Client: The site on this Hsp20/alpha crystallin family protein from Chloroflexota mixes greasy side chains with small polar ones and several charges. How can a nanobody cover the greasy parts while compensating the polar groups for the water they lose?

The target sequence is: MIRSTRTHRPPTDVIELADKILVLVEIAGMQTEDLNISLHEKRLTISGRRKKPEHHQAAYHQLEIGFGDFKVELDLPWTIEKDDVTATYEAGLLAVELPRKTSRTIPIVDVSGDA

The starting nanobody is: QVQLVESGGGSVQAGGSLRLSCAASGSISSFNAVGWFRQAPGKEREGVAALILIFGSTYYADSVKGRFTVSLDNAKNTVYLQMNSLKPEDTALYYCAANKNRVRRRIRVEDFDYWGQGTQVTVSA

Computed backbone of the complex, before any changes:
């Protein structure tokens, strides 16, 4: 029988601020290199694998921590340029900042390239 | 306290290669970014190459793309900078640096918290 891998969905806040969307993921015990943050147009994907510590000769009395693969997928209200995204992982909290595209900002079209 | 110690600097003729190493006392894989800066005499410190660990990507300054490669060996807790096809303008003091703060895909000196003491690279014509 092929065993399925369960994907954990960590607690995640999505907060719309005046100048950005802030995504907070509570995912303790990660090395930063094991996190993956990808952005394709309006799709933000945060994923990784939280390794279970090995304990030799252990008797387990309660197991609740969601070790293994995790994934958070969000559809954003606008397209985000990758270079504008910032992120921090500290003390088990992953914070991703996605700049808000202002609804009142009209892009300046540079017509000098017509020549 | 995290300590970063560079090694591998030296003198080489133009067209040559050097490999810089940066050993860390703490786990490098826990930083948001780790990489290399350089400072030539009379110039400001500039970003050279970095692993942007939180995004799973790399950064290279335009002046070094295709010639330099940054890598990480987790088992040795060491960051490397392989420098090929060296030019006299690559002459500088090279610093290893690491960042636990907010990071962007383009590295900047003010974003990095931990710094090594530097290792000199001199490229003669």
């Amino acid at each position: 029988m092929i065993r399925s891998t369960r994907t954990h969905r960590p607690p995640t806040d999505v907060i719309e601020l005046a100048d950005k969307i802030l995504v907070l993921v509570e995912i303790a015990g990660m090395q930063t290199e094991d996190l993956n943050i990808s952005l394709h147009e309006k799709r933000l994907t945060i994923s990784g694998r939280r390794k279970k510590p090995e304990h030799h000769q252990a008797a387990y009395h309660q197991l609740e921590i969601g070790f293994g693969d995790f994934k958070v997928e969000l559809d954003l209200p606008w397209t985000i340029e990758k270079d504008d995204v910032t992120a921090t992982y500290e003390a088990g909290l992953l914070a991703v900042e996605l700049p808000r595209k202002t609804s009142r900002t009209i892009p300046i079209v540079d017509v000098s390239g017509d020549a | 306290q995290v300590q970063l110690v560079e090694s591998g600097g030296g003198s080489v003729q133009a067209g040559g290669s050097l490999r810089l190493s940066c050993a860390a006392s703490g786990s490098i894989s826990s930083f948001n970014a780790v990489g290399w800066f350089r400072q030539a005499p009379g110039k400001e410190r500039e970003g050279v190459a970095a692993l942007i660990l939180i995004f799973g990507s790399t950064y290279y300054a335009d002046s070094v793309k295709g010639r330099f490669t940054v890598s990480l060996d987790n088992a040795k807790n060491t960051v490397y900078l392989q420098m090929n096809s060296l030019k006299p303008e690559d002459t500088a003091l090279y610093y290893c640096a690491a960042n636990k703060n907010r990071v962007r895909r383009r590295i900047r000196v003010e974003d990095f918290d931990y710094w090594g003491q530097g290792t000199q690279v001199t490229v003669s014509a």

Consultant: We can compare each mutant with the parent sequence, meaning the best design up to that point. Every binding verdict here, like every structure, comes from computation and not from experiment. Numbering runs sequentially along each chain, with no antibody scheme.

Client: What does I54N do in the binder's CDR2 loop?

Consultant: The starting nanobody has no reliable placement on the target, so I54 has no contacts to describe. Predicted affinity is lower. The mutant cannot be placed either, which leaves the comparison uncertain and unexplained.

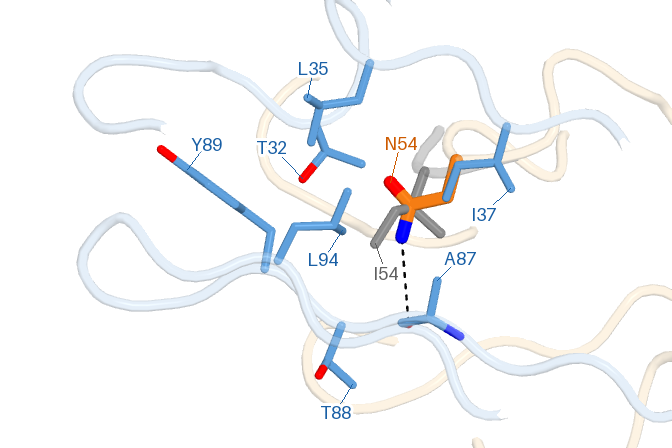
Binder swap I54N, with the old side chain in gray, the new one in orange, and target residues including L35, I37 and Y89 in blue. These views use one predicted model apiece and draw its polar contacts as dashes; some don't hold up in repeat predictions, and the text doesn't count them.

Client: And L53P, next door?

Consultant: The partners of L53 are equally unknown, and predicted affinity is again lower. Proline restricts the backbone and removes a hydrogen-bond donor, but without a trustworthy pose for either design, that is only a possible cause.

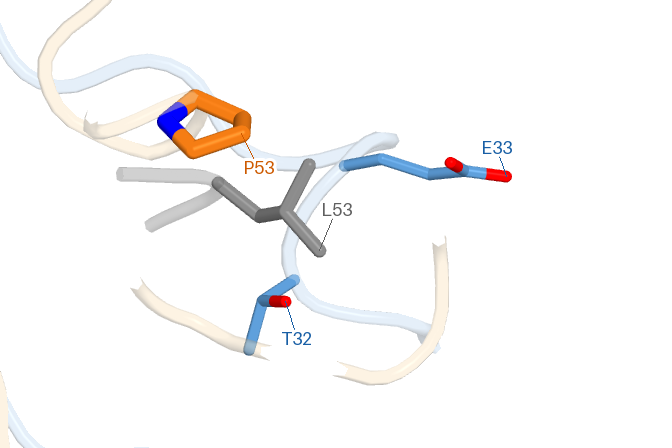
Binder swap L53P, shown with target T32 and E33.

Client: What about F55H in the same loop?

Consultant: F55 has no dependable contacts yet. With the smaller, more polar ring, predicted affinity is lower. Placement remains uncertain, so contacts offer no explanation, and the starting design is still the parent sequence.

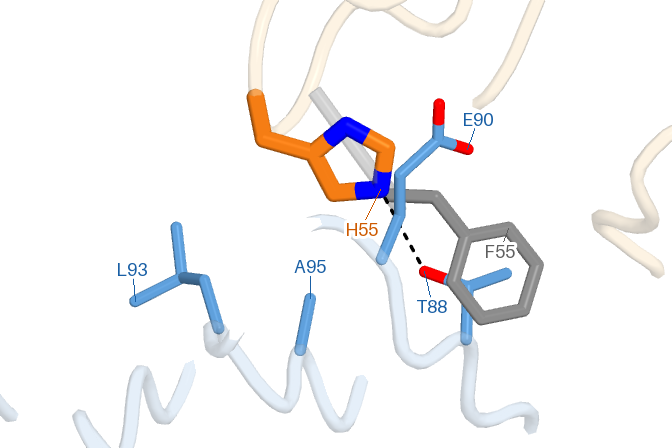
Binder swap F55H, with the old binder laid onto the new pose beside target T88, E90, L93 and A95.

Client: How does K100N+V103I fare in CDR3?

Consultant: Neither original residue can be assigned a partner. This pair has higher predicted affinity and becomes the parent sequence. A credible pose appears, with the backbone of binder I103 hydrogen-bonded to that of target A87, while N100 makes no consistent contact. Neither swap can take the credit alone, and a backbone bond does not itself require isoleucine.

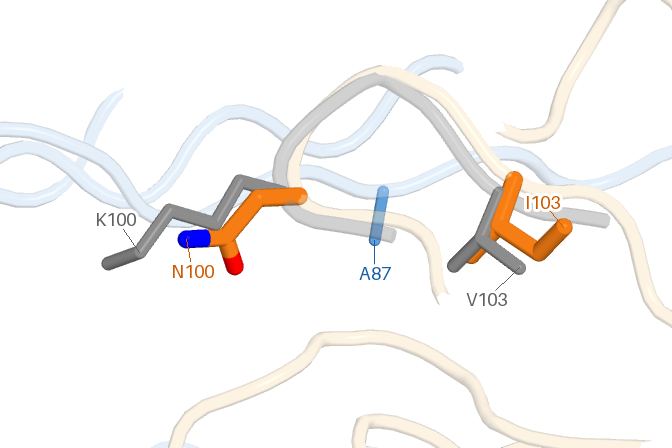
Binder swaps K100N+V103I, shown with target A87.

Client: What happens with I54W on that background?

Consultant: Binder I54 rests against target A87, T88 and L94. Predicted affinity is lower with tryptophan, and the pose becomes uncertain. The larger ring may be hard to accommodate with the loops in their present form, so I54 stays.

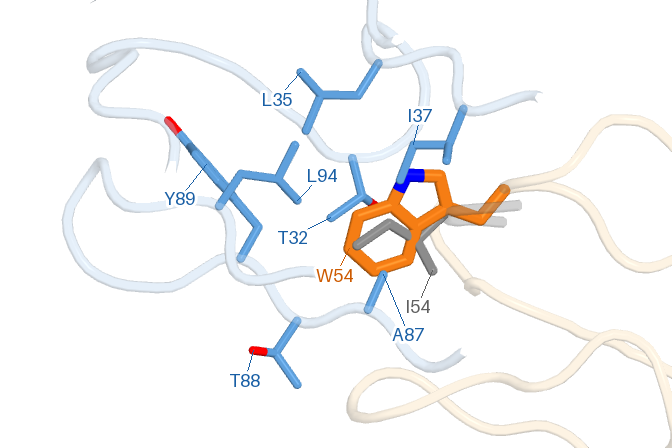
Binder swap I54W among target residues including A87, T88, Y89 and L94.

Client: And R102H, back in CDR3?

Consultant: Binder R102 forms a salt bridge with target E97. Histidine gives higher predicted affinity and is carried forward. It hydrogen-bonds to E97 and also lies against target T86 and T88. A compact ring that covers the threonines while keeping a polar link may suit this strand better than a long, flexible charge.

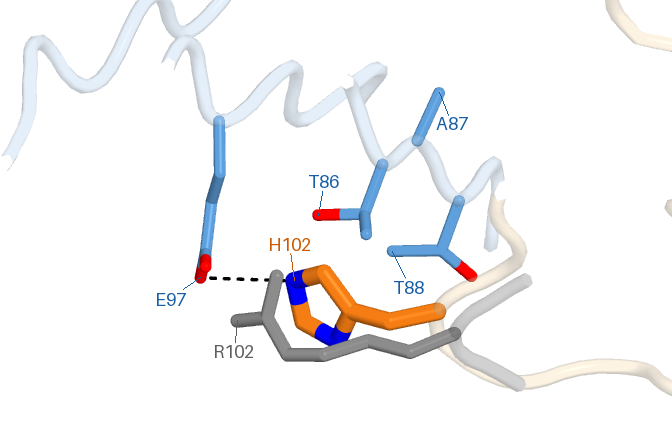
Binder swap R102H beside target T86, A87, T88 and E97.

Client: F31Q+F55Y+R106K changes all three binder loops. What follows?

Consultant: In the parent sequence, F31 makes a backbone hydrogen bond to target T32, F55 sits against I37, V85 and T86, and R106 grazes D83. Predicted affinity is much lower for the mutant, which has no reliable pose. Tyrosine's hydroxyl might be unwelcome beside the greasy target residues I37 and V85, but any of the three swaps could be responsible.

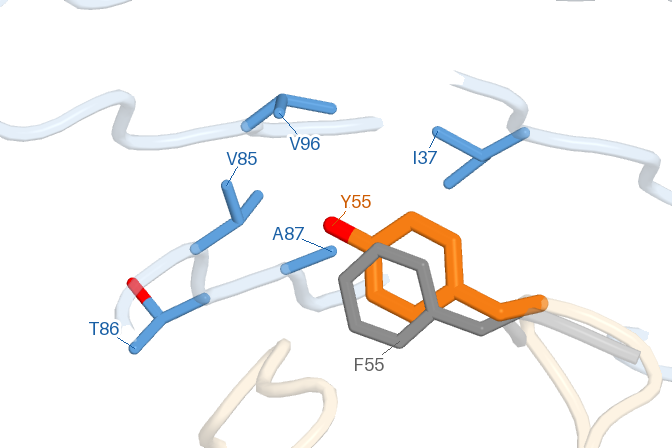
Binder swap F55Y, with the mutant laid onto the earlier design's pose near target I37, V85, T86, A87 and V96.

Client: What does H102S do?

Consultant: Binder H102 covers target T86 and T88 and bonds to E97. With serine, predicted affinity is far lower, and the binder's position is no longer clear. Serine can hydrogen-bond, but it probably lacks the reach of histidine or arginine, as well as the ring's packing surface.

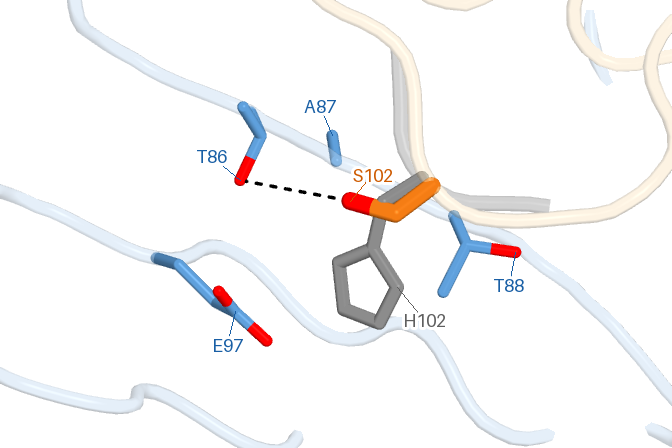
Binder swap H102S, shown with target T86, A87, T88 and E97.

Client: How about I54A?

Consultant: Binder I54 now touches target A87, T88, Y89 and L94. Trimming it to alanine leaves predicted affinity much lower, with no convincing pose. A lone methyl group plausibly covers too little of this largely hydrophobic patch. The parent sequence is unchanged.

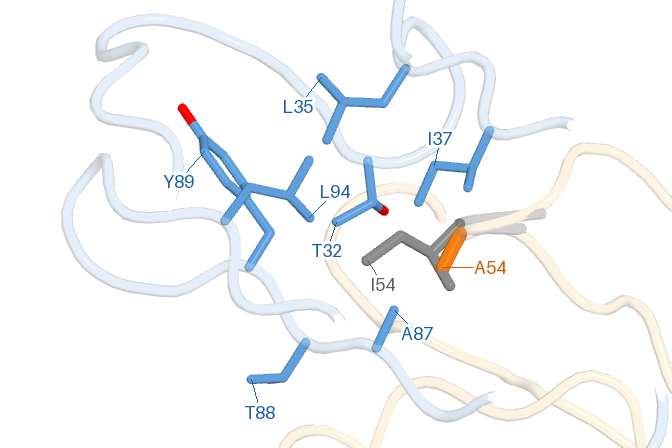
Binder swap I54A, with the mutant laid onto the earlier design's pose near target residues including A87, Y89 and L94.

Client: What comes of L53R+I54W+I103V?

Consultant: Binder L53 only brushes target T32, E33 and L35. I54 occupies the patch just described, and I103 pairs its backbone with A87. Predicted affinity is much higher, and all three swaps enter the parent sequence.

W54 lies against target T32, L35, A87, T88 and Y89, hydrogen-bonds to the backbone of T32, and pairs its own backbone with I37. R53 lightly touches L35 and N36, while V103 keeps the A87 bond. Elsewhere, binder N101 gains a backbone pairing with target Y89, H102 a hydrogen bond to T88, and R104 contact with D84. In CDR1, S29 and F31 lose their bonds to target T32, and S29 leaves E33.

Client: Why would tryptophan fare differently this time?

Consultant: Its background differs at binder positions 53, 102 and 103. The redistributed contacts suggest that the binder settles differently, letting the ring span both stretches of the site. The gain belongs to the combination.

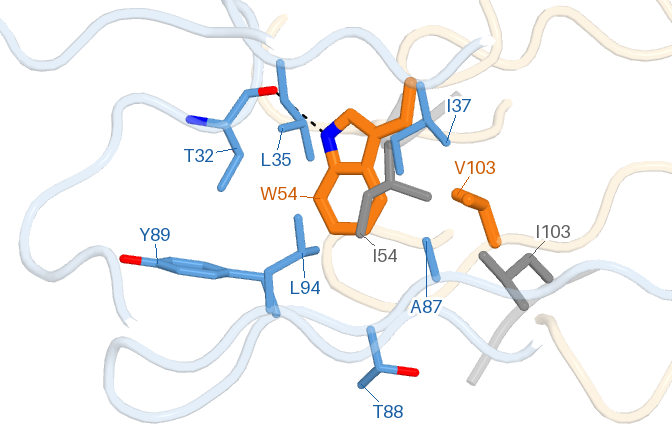
Binder swaps I54W+I103V among target residues including T32, L35, I37, A87 and Y89.

Client: What about G56T in CDR2?

Consultant: Binder G56 makes only glancing contact with target N36. Predicted affinity is higher with threonine, so it is kept. T56 hydrogen-bonds to N36, probably helping by giving that amide a partner where glycine has no side chain to offer.

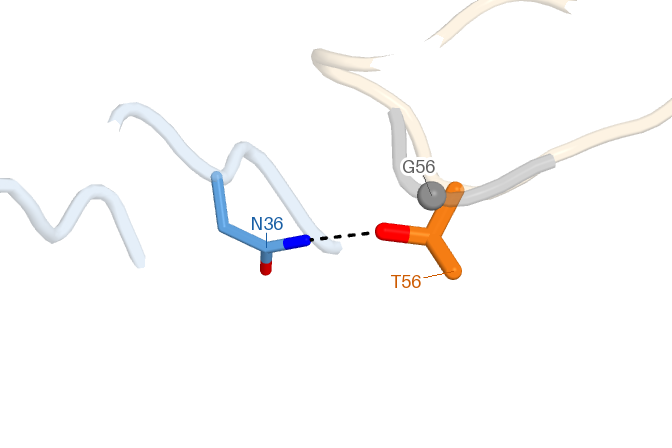
Binder swap G56T beside target N36.

Client: And R104N?

Consultant: Binder R104 lies along target D84 and T86. This mutant's predicted affinity is far lower. N104 retains only T86, while binder H102 loses its packing against T86 and binder R108 loses a salt bridge to D84. Arginine's length and charge may help hold this whole stretch near the acidic target loop.

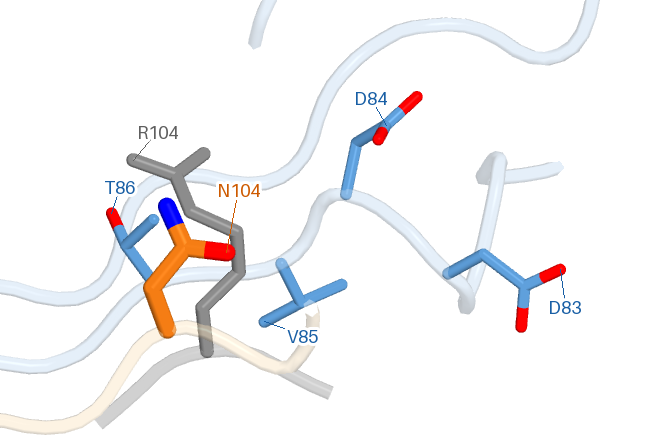
Binder swap R104N, shown with target D83, D84, V85 and T86.

Client: N100K restores a starting residue. What does that do?

Consultant: Binder N100 has no persistent partner on the target. Lysine brings higher predicted affinity and joins the parent sequence. It has no persistent partner either, so the contacts do not explain the gain.

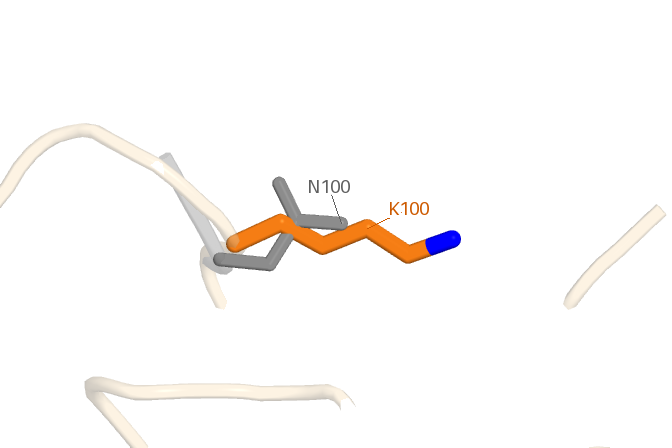
Binder swap N100K, with no target residue close enough to be drawn.

Client: What about V103I by itself?

Consultant: Binder V103 bonds backbone to backbone with target A87. Predicted affinity is much lower with isoleucine, so valine stays. The A87 bond survives, but binder F55 loses contact with target T86, hinting that the extra carbon disturbs neighbouring packing. Since the same swap is part of the favorable pair K100N+V103I, its cost may depend on the surrounding residues.

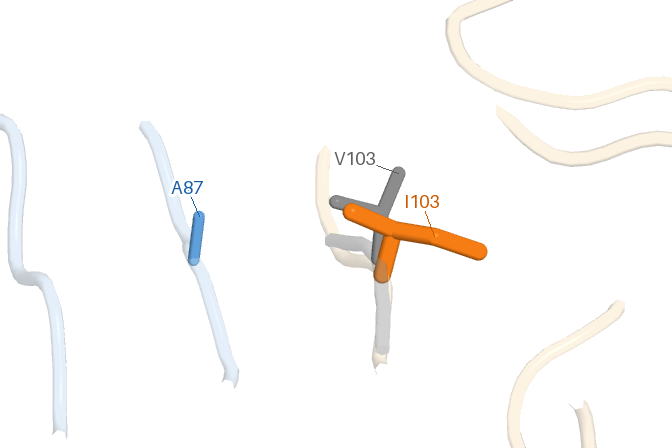
Binder swap V103I beside target A87.

Client: How does N32H+N101L+R105G turn out?

Consultant: Binder N32 skims target T32 and E33, and N101 pairs its backbone with Y89. R105 does likewise with V85 while resting against K82 and D83. For the triple mutant, predicted affinity is far lower and no dependable pose emerges. Glycine could remove packing and loosen the paired backbone, though its effect cannot be separated from those of the other swaps.

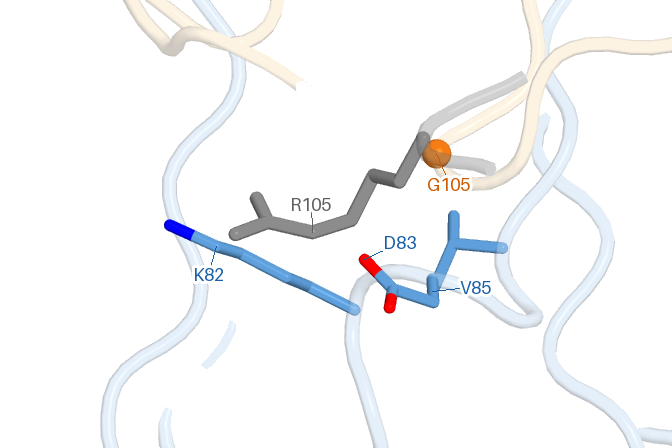
Binder swap R105G, shown with target K82, D83 and V85.

Client: And R104E?

Consultant: Binder R104 still contacts target D84 and T86. Reversing its charge makes predicted affinity much lower and the placement uncertain. Glutamate is probably repelled by target D83 and D84. Neutral asparagine also fares poorly here, so losing arginine itself likely matters too.

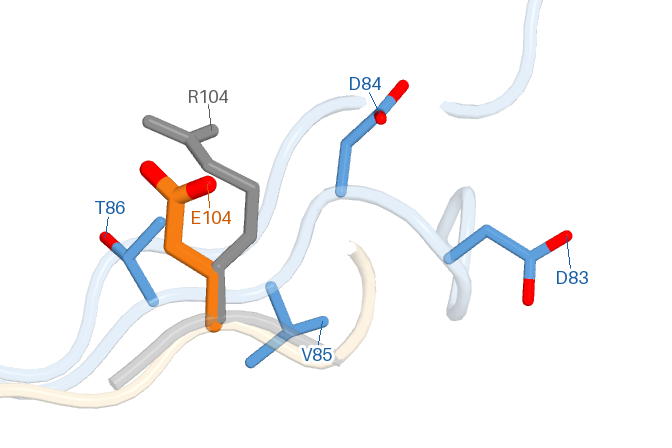
Binder swap R104E beside target D83, D84, V85 and T86.

Client: Which design comes out best overall?

Consultant: It is the parent sequence reached with N100K, whose net change from the start is L53R+I54W+G56T+R102H. Its predicted affinity is much higher than the starting nanobody's, and its interface is modelled with confidence.

Its sequence is: QVQLVESGGGSVQAGGSLRLSCAASGSISSFNAVGWFRQAPGKEREGVAALIRWFTSTYYADSVKGRFTVSLDNAKNTVYLQMNSLKPEDTALYYCAANKNHVRRRIRVEDFDYWGQGTQVTVSA

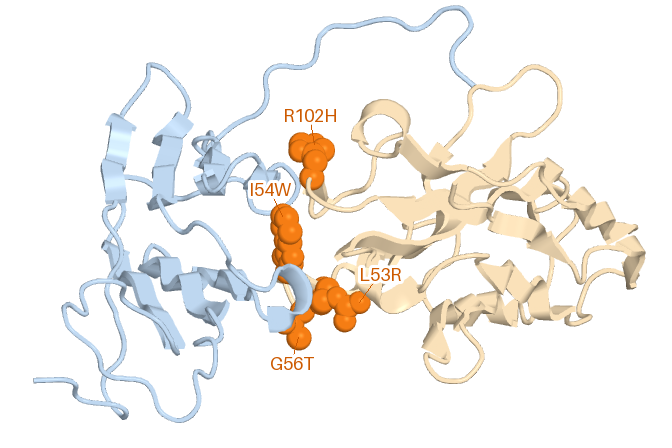
The whole final complex, with the target in pale blue, the binder in pale orange, and side chains that differ from the start as orange spheres.

Client: So what does this target want from a binder?

Consultant: The predictions favor a CDR3 that runs alongside the target's backbone, with binder N101, V103, R105 and R106 hydrogen-bonding to target Y89, A87, V85 and D83 respectively. Along that stretch they favor a compact polar ring at 102 against target T86 and T88, and valine at 103. Arginines suit the acidic loop: binder R104 lies against target D84, while R106 and R108 form salt bridges with D83 and D84.

In CDR2, they favor W54 spanning target T32, L35 and A87 through Y89, in the company of binder R53, which now rests on target E33, and V103. They also favor a nonpolar ring at 55 against target I37 and V85, and a small hydrogen-bonding side chain at 56 for target N36.

They disfavor very small side chains at binder positions 54 and 102, asparagine or an acid at 104, and isoleucine at 103 in this final setting. Because a swap can fare differently as its neighbours change, these preferences are best applied together.